Researcher: The target is an acyl-CoA thioester hydrolase, with this sequence: MTFTYQVLVRWSDIDSYDHVNNVRYFDYLQEARIAFLSQLMDTTGDYFARYPCVLVSQTVDYLRPILLRHPPYDVDVWVQSVGTTSYTLGSRIVDRSGESEDVYAKAESVIVAVDGRTHAKRVLGDVERAALVQQVAAT

The starting binder is a nanobody, numbered sequentially along its chain: EVQLVESGGGQVETGGSLRLSCQASGSLPGDSVVAWFRQRPGKEREFVATIPVSGDSTTYGSSVKGRFTISRDNAKSTVYLQMNSLKPEDTAVYYCYASDPRNTSWGQGTQVTVSS

The two are predicted to dock like this:
Amino acid sequence: MTFTYQVLVRWSDIDSYDHVNNVRYFDYLQEARIAFLSQLMDTTGDYFARYPCVLVSQTVDYLRPILLRHPPYDVDVWVQSVGTTSYTLGSRIVDRSGESEDVYAKAESVIVAVDGRTHAKRVLGDVERAALVQQVAAT
Amino acid sequence: EVQLVESGGGQVETGGSLRLSCQASGSLPGDSVVAWFRQRPGKEREFVATIPVSGDSTTYGSSVKGRFTISRDNAKSTVYLQMNSLKPEDTAVYYCYASDPRNTSWGQGTQVTVSS
């Protein structure tokens, strides 16, 4: 099952080459990831308070330049794999405004569950683990 | 890469029981999670149950809670699904799943058919 988050490109995201600065792709991915995890854990904006976690590794493949335009881009997020204290999310930035689907970026993000006070690695809670495992993408 | 092989599927009457097994080709890392999924005819693959390799915390899909039990034997690298009070709606291909933070493995599936 795939979650989709819509991103509107802002004028301030554009660099001197008339494309979204590649650093801004991380912002789009972060917003989509937070929205995904918040919906998955059925929380209303207090996800980090209940399920503290940190991003420890992220890779991004930049496939096409994102441009300033009216229709939003879609950011798809899914669970690729789940461990006892950490998991990997897959993501992609796509354009679905036309008749075809054009992929602009692909990413992998490794998330580690932490204790909110000590920042030590923690075991995923039962609710947290079950929610993540249920979202694992088939094949 | 760990290979997973399911067994124990078959045909059973409504109300009956089956026990599925999933054999891993090697030791599962301690930070792994194991699970069962199923694919009913014409449906997407759905979650059935999960248990971490280290720890005893189990979780079940709502349609099977109270009827199915997931367990594991780490020494044998084997995961089990005890299915009781089976219903025709439980007819599906059952898949074993194992993952760690970066890697995922799926079994090829075993057919379970629950007849009226």

Where do they meet?

Modeller: The structures and binding outcomes here all come from computation, not measurement. The binder's CDR3 lies along the target's Gln80–Thr88 stretch, two strands joined by a loop that CDR1 also touches. CDR2 meets a target helix at Asp126, Arg129 and Ala130, while framework aromatics cover the target's Val133 and Gln134. Each variant is compared with the reference, the best design so far.

Researcher: What do the binder edits Pro52→Ala and Ser99→Thr do together?

Modeller: The variant is predicted to bind far worse, with no reliable placement on the target. In the reference, Pro52 rests against the target's Arg129, and Ser99 fits against Ser81 while hydrogen-bonding to the Val82 backbone. Lost packing or crowding by threonine's methyl could each be responsible.

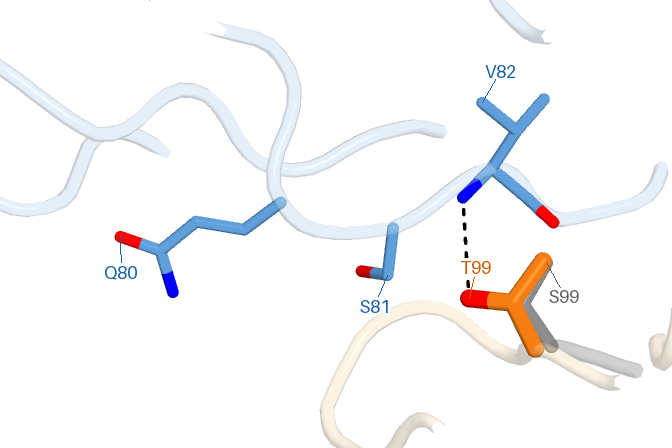
Ser99→Thr beside the target's Gln80, Ser81 and Val82, with the old side chain gray, the new one orange and target residues blue. Each close-up shows one of several predicted models, with close polar atoms joined by dashes; the text follows the consensus of the predictions, so the two can differ.

Researcher: And Val33→Ile, in CDR1?

Modeller: Predicted binding is about the same. Valine touches the target's Val82, Gly83, Thr84 and Arg129; isoleucine keeps only the first two. The binder's Thr50 replaces Pro52 against Arg129, and its Thr104 trades a hydrogen bond to Gln80 for packing on Ser81. Valine stays.

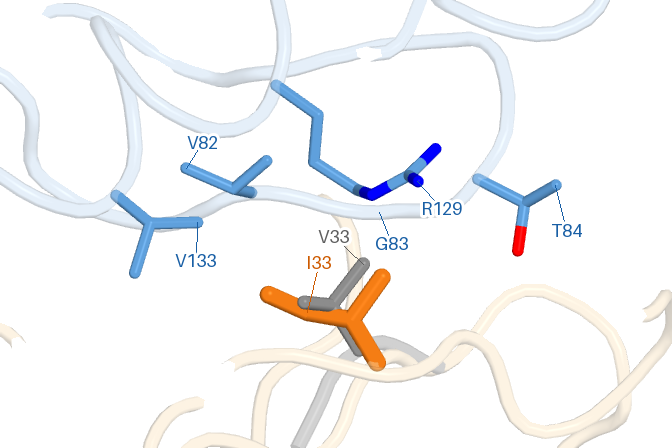
Val33→Ile near the target's Val82, Gly83, Thr84 and Arg129.

Researcher: What about Pro101→Ile, in CDR3?

Modeller: It makes little difference to predicted binding, so proline remains. The backbone hydrogen bonds to the target's Ser81 and Thr88 survive, as does packing on Ser86, while contact shifts from Gly83 to Val110. The ring seems dispensable.

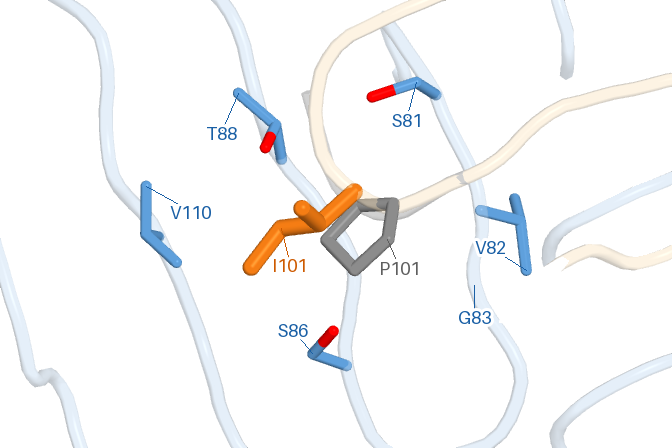
Pro101→Ile among the target's Ser81, Ser86, Thr88 and Val110.

Researcher: Does Gly30→Ser, in CDR1, matter?

Modeller: The variant is predicted to bind much as the reference does, and is set aside. Either residue only grazes the target's Thr84.

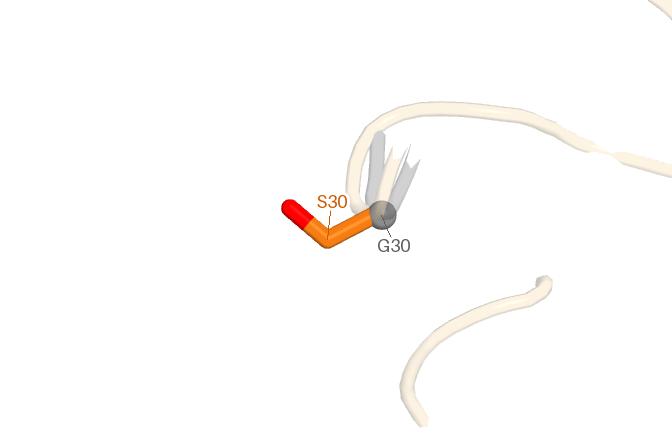
Gly30→Ser, with no target residue near enough to draw.

Researcher: How does Val33→Gln fare?

Modeller: It is predicted to bind worse. Glutamine adds hydrogen bonds to the target's Arg129 and Gly83 backbone, but gives up packing on Thr84. Those bonds may not repay the cost of stripping water from an amide beside hydrophobic Val82.

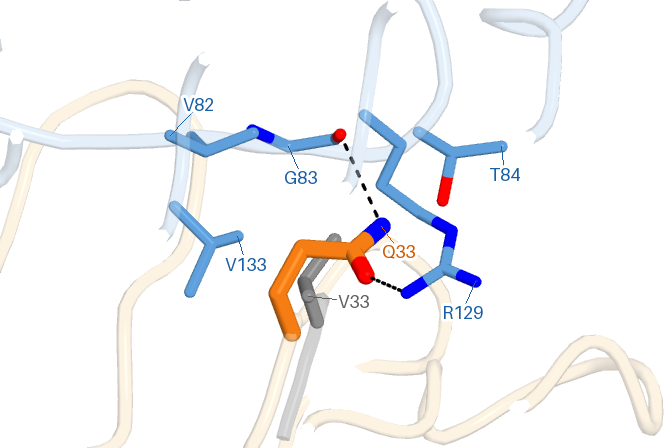
Val33→Gln near the target's Val82, Gly83, Thr84 and Arg129.

Researcher: Suppose Val33→Phe comes with Thr59→Trp, in CDR2.

Modeller: That pair is predicted to bind far worse, and no dependable complex emerges. Val33 sits against the target's loop and Thr59 against its helical Ala130. Large rings could crowd either spot, but their effects can't be separated.

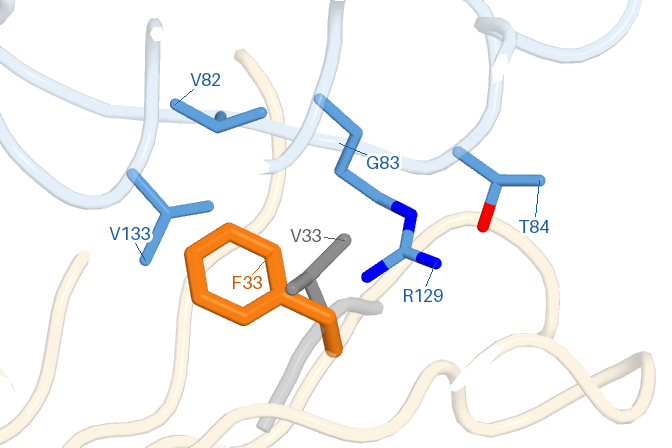
Val33→Phe beside the target's Val82, Gly83, Arg129 and Val133.

Researcher: What happens with Gly55→Leu, in CDR2?

Modeller: This variant is predicted to bind better and becomes the reference. Glycine makes no consistent contact, whereas leucine brushes the target's Val123 and Arg129. A little nonpolar cover may help, though such light contact hardly explains the gain.

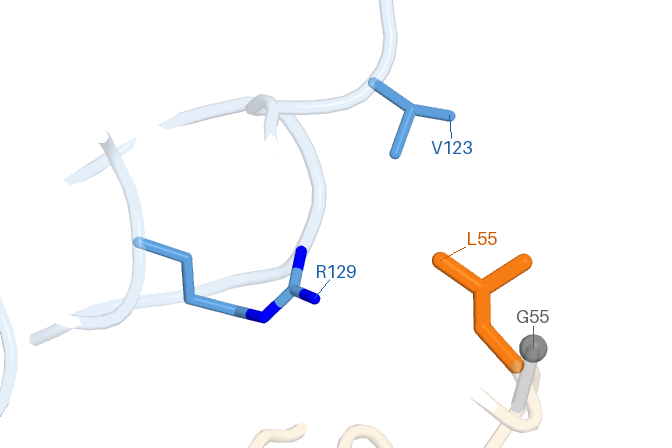
Gly55→Leu near the target's Val123 and Arg129.

Researcher: And Pro52→Arg with Ser99→Phe?

Modeller: Predicted binding is far worse, without a trustworthy pose. Arginine would bring positive charge up to the target's Arg129, and phenylalanine would put a ring where serine bonds to the Val82 backbone. Either could be the problem.

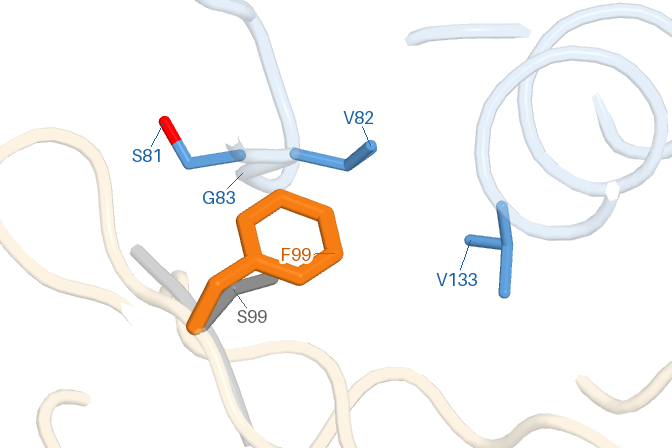
Ser99→Phe, laid onto the reference pose, near the target's Ser81, Val82 and Gly83.

Researcher: What does Ser99→Arg do alone?

Modeller: It is predicted to bind far worse, again with no credible pose. Here a single edit suffices. Serine's snug fit against the target's Ser81 and Val82 probably leaves little room, which is consistent with the threonine and phenylalanine variants too.

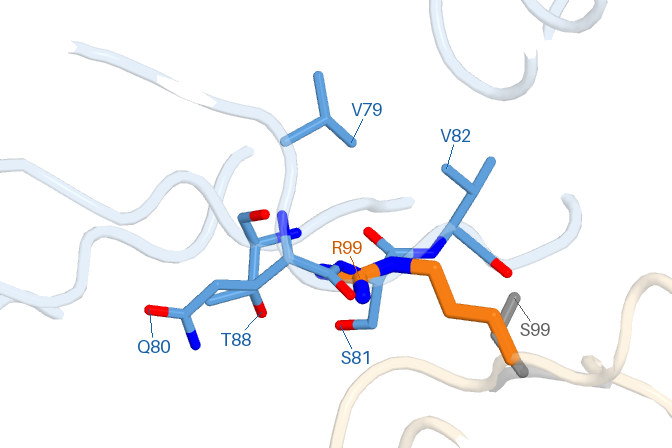
Ser99→Arg, laid onto the reference pose, near the target's Gln80, Ser81 and Val82.

Researcher: How about Pro101→Asn?

Modeller: Predicted binding barely moves, and the reference stands. Asparagine keeps the backbone bonds and adds a hydrogen bond to the target's Ser86, but loses contact with Gly83. The binder's Leu55 also settles against Val123.

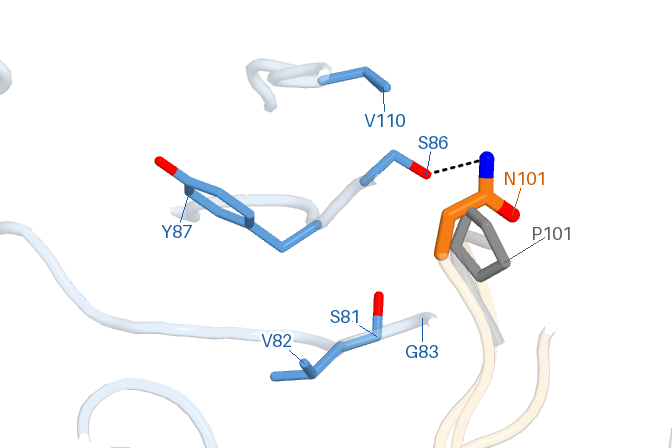
Pro101→Asn near the target's Ser81, Gly83 and Ser86.

Researcher: And Pro101→Glu?

Modeller: Glutamate is predicted to bind better, so it is carried forward. It loses the target's Gly83 but retains the backbone bonds, hydrogen-bonds to Ser86 and packs against Ser86 and Val110. Isoleucine offers the Val110 contact and asparagine the Ser86 bond; glutamate may benefit from having the length and polar tip for both.

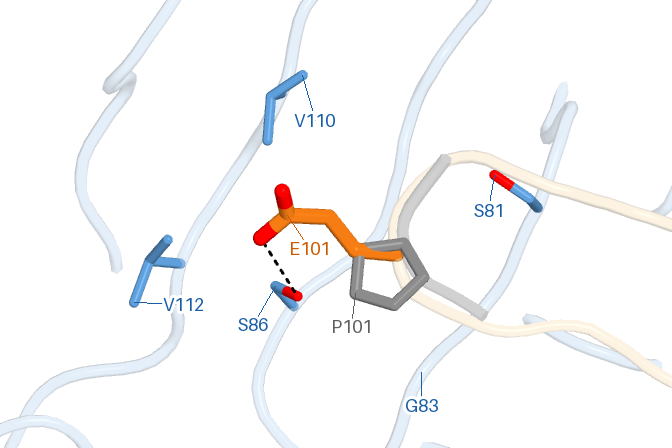
Pro101→Glu near the target's Ser86, Val110 and Val112.

Researcher: What comes of Asp31→His, in CDR1?

Modeller: The variant is predicted to bind far worse. Aspartate's backbone hydrogen-bonds to that of the target's Thr84, whereas histidine merely leans on Thr84. The binder's Glu101 also loses Val110, although its Arg45 gains Ala138. Aspartate may hold CDR1 in a shape that permits the backbone bond.

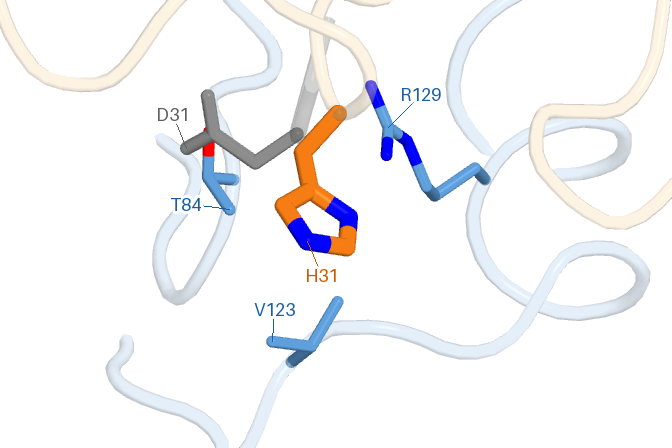
Asp31→His, with the old binder laid onto the new pose, near the target's Thr84, Val123 and Arg129.

Researcher: What if Val33→Ile is paired with Thr104→Asn, in CDR3?

Modeller: Together they are predicted to bind better, and both enter the reference. Position 33 shifts from the target's Gly83 and Arg129 onto Val82, a natural hydrophobic partner. Asn104 preserves threonine's hydrogen bond to the Gln80 backbone, and the binder's Arg45 reaches Ala138. Isoleucine alone is neutral on an earlier reference and asparagine is never tested alone, so the credit stays with the pair.

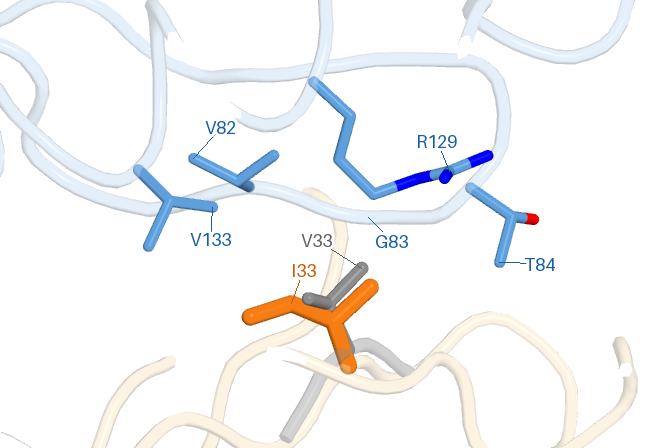
Val33→Ile near the target's Val82, Gly83 and Arg129.

Researcher: And Asp31→Leu with Arg102→His, in CDR3?

Modeller: Predicted binding is far worse. Leu31 loses the Thr84 bond and has no stable target contact. Arg102 skims the target's Ser57, Ser81, Thr88 and Val110; histidine skims only Ser81. The binder's Asp100 loses its backbone bonds to Ser81 and Val82, and Ile33 slides from Val82 toward the helix. The interface seems to slip, though neither edit can be singled out.

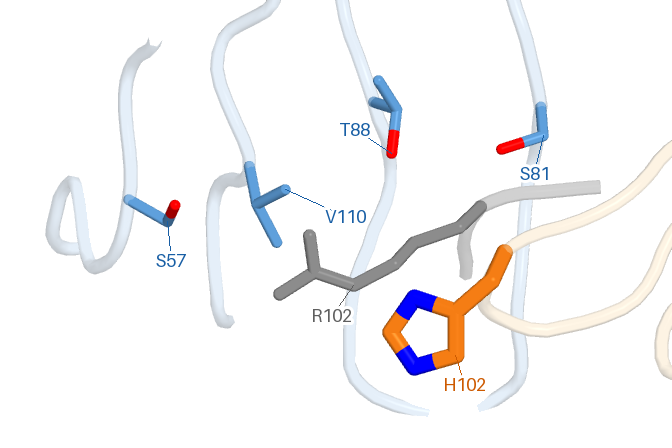
Arg102→His near the target's Ser57, Ser81, Thr88 and Val110.

Researcher: What about Arg102→Trp alone?

Modeller: It is predicted to bind worse. Tryptophan packs against the target's Val110 but gives up arginine's other light contacts. Flexible, charged arginine may suit this hydroxyl-rich surface better than a rigid ring.

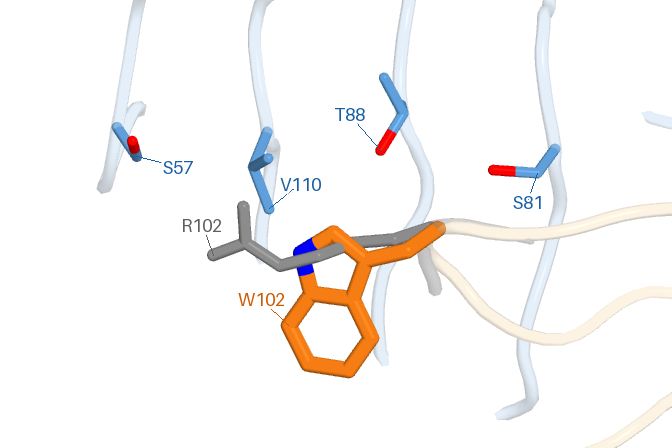
Arg102→Trp near the target's Ser57, Ser81, Thr88 and Val110.

Researcher: Does Gly30→Asp change anything?

Modeller: Predicted binding stays about level, so glycine remains. Like glycine and serine, aspartate scarcely reaches the target's Thr84.

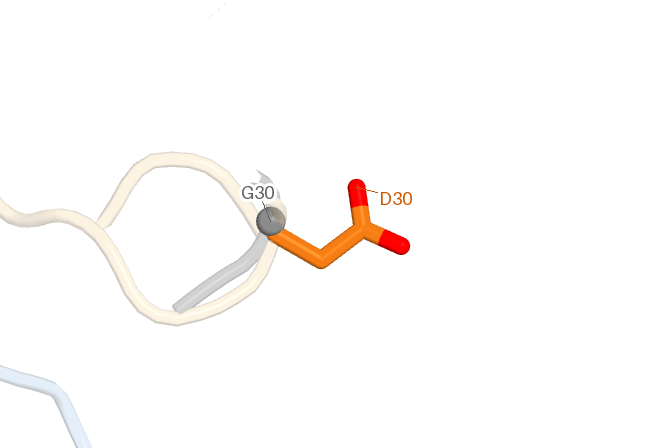
Gly30→Asp, with no target residue close enough to show.

Researcher: And Ser54→Lys, in CDR2?

Modeller: The variant is predicted to bind about equally well and isn't kept. Neither residue makes lasting contact with the target, so the added charge apparently has no partner.

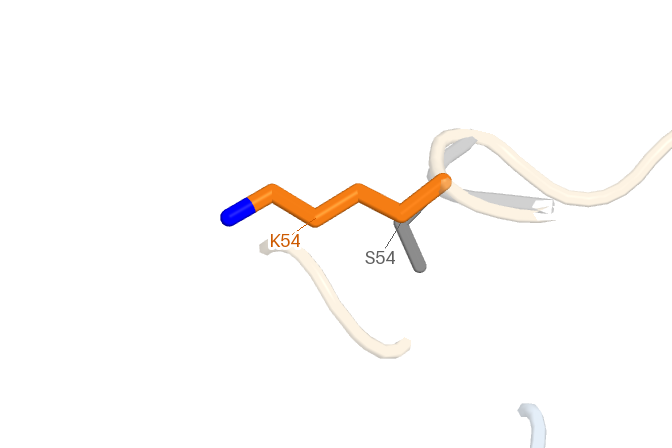
Ser54→Lys, with no target residue within drawing range.

Researcher: Which design is best overall?

Modeller: The one carrying Val33→Ile, Gly55→Leu, Pro101→Glu and Thr104→Asn. It is predicted to bind far better than the start, with a confidently modelled interface. Its sequence is: EVQLVESGGGQVETGGSLRLSCQASGSLPGDSIVAWFRQRPGKEREFVATIPVSLDSTTYGSSVKGRFTISRDNAKSTVYLQMNSLKPEDTAVYYCYASDERNNSWGQGTQVTVSS

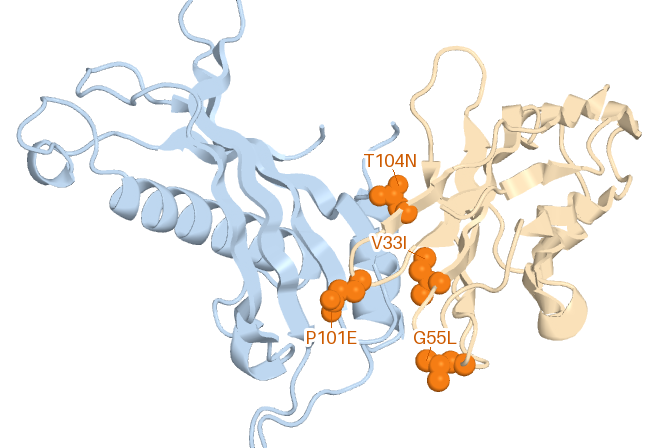
The whole final complex, with the target pale blue, the binder pale orange and side chains that differ from the start as orange spheres.

Researcher: What does this target want from a binder?

Modeller: The predictions favor a CDR3 hydrogen-bonded along the target's strands. That means small Ser99 at Val82, the backbones of Asp100 and Glu101 bonded to Ser81, Val82 and Thr88, and Asn104 at Gln80. Position 101 does best with a long, polar-tipped side chain reaching both Ser86 and Val110.

Elsewhere on the binder, they favor Asp31 at the target's Thr84, a branched hydrophobic residue at 33 against Val82, and leucine at 55 near Val123. The binder's Pro52, Ser57 and Thr59 hold the helix, while Phe37, Phe47 and Tyr97 cover the target's Val133 and Val136, though none of these is tested alone. Binder positions 30 and 54 tolerate the edits tried.

The predictions argue against enlarging Ser99, replacing Asp31, putting glutamine at 33 or placing a ring at 102.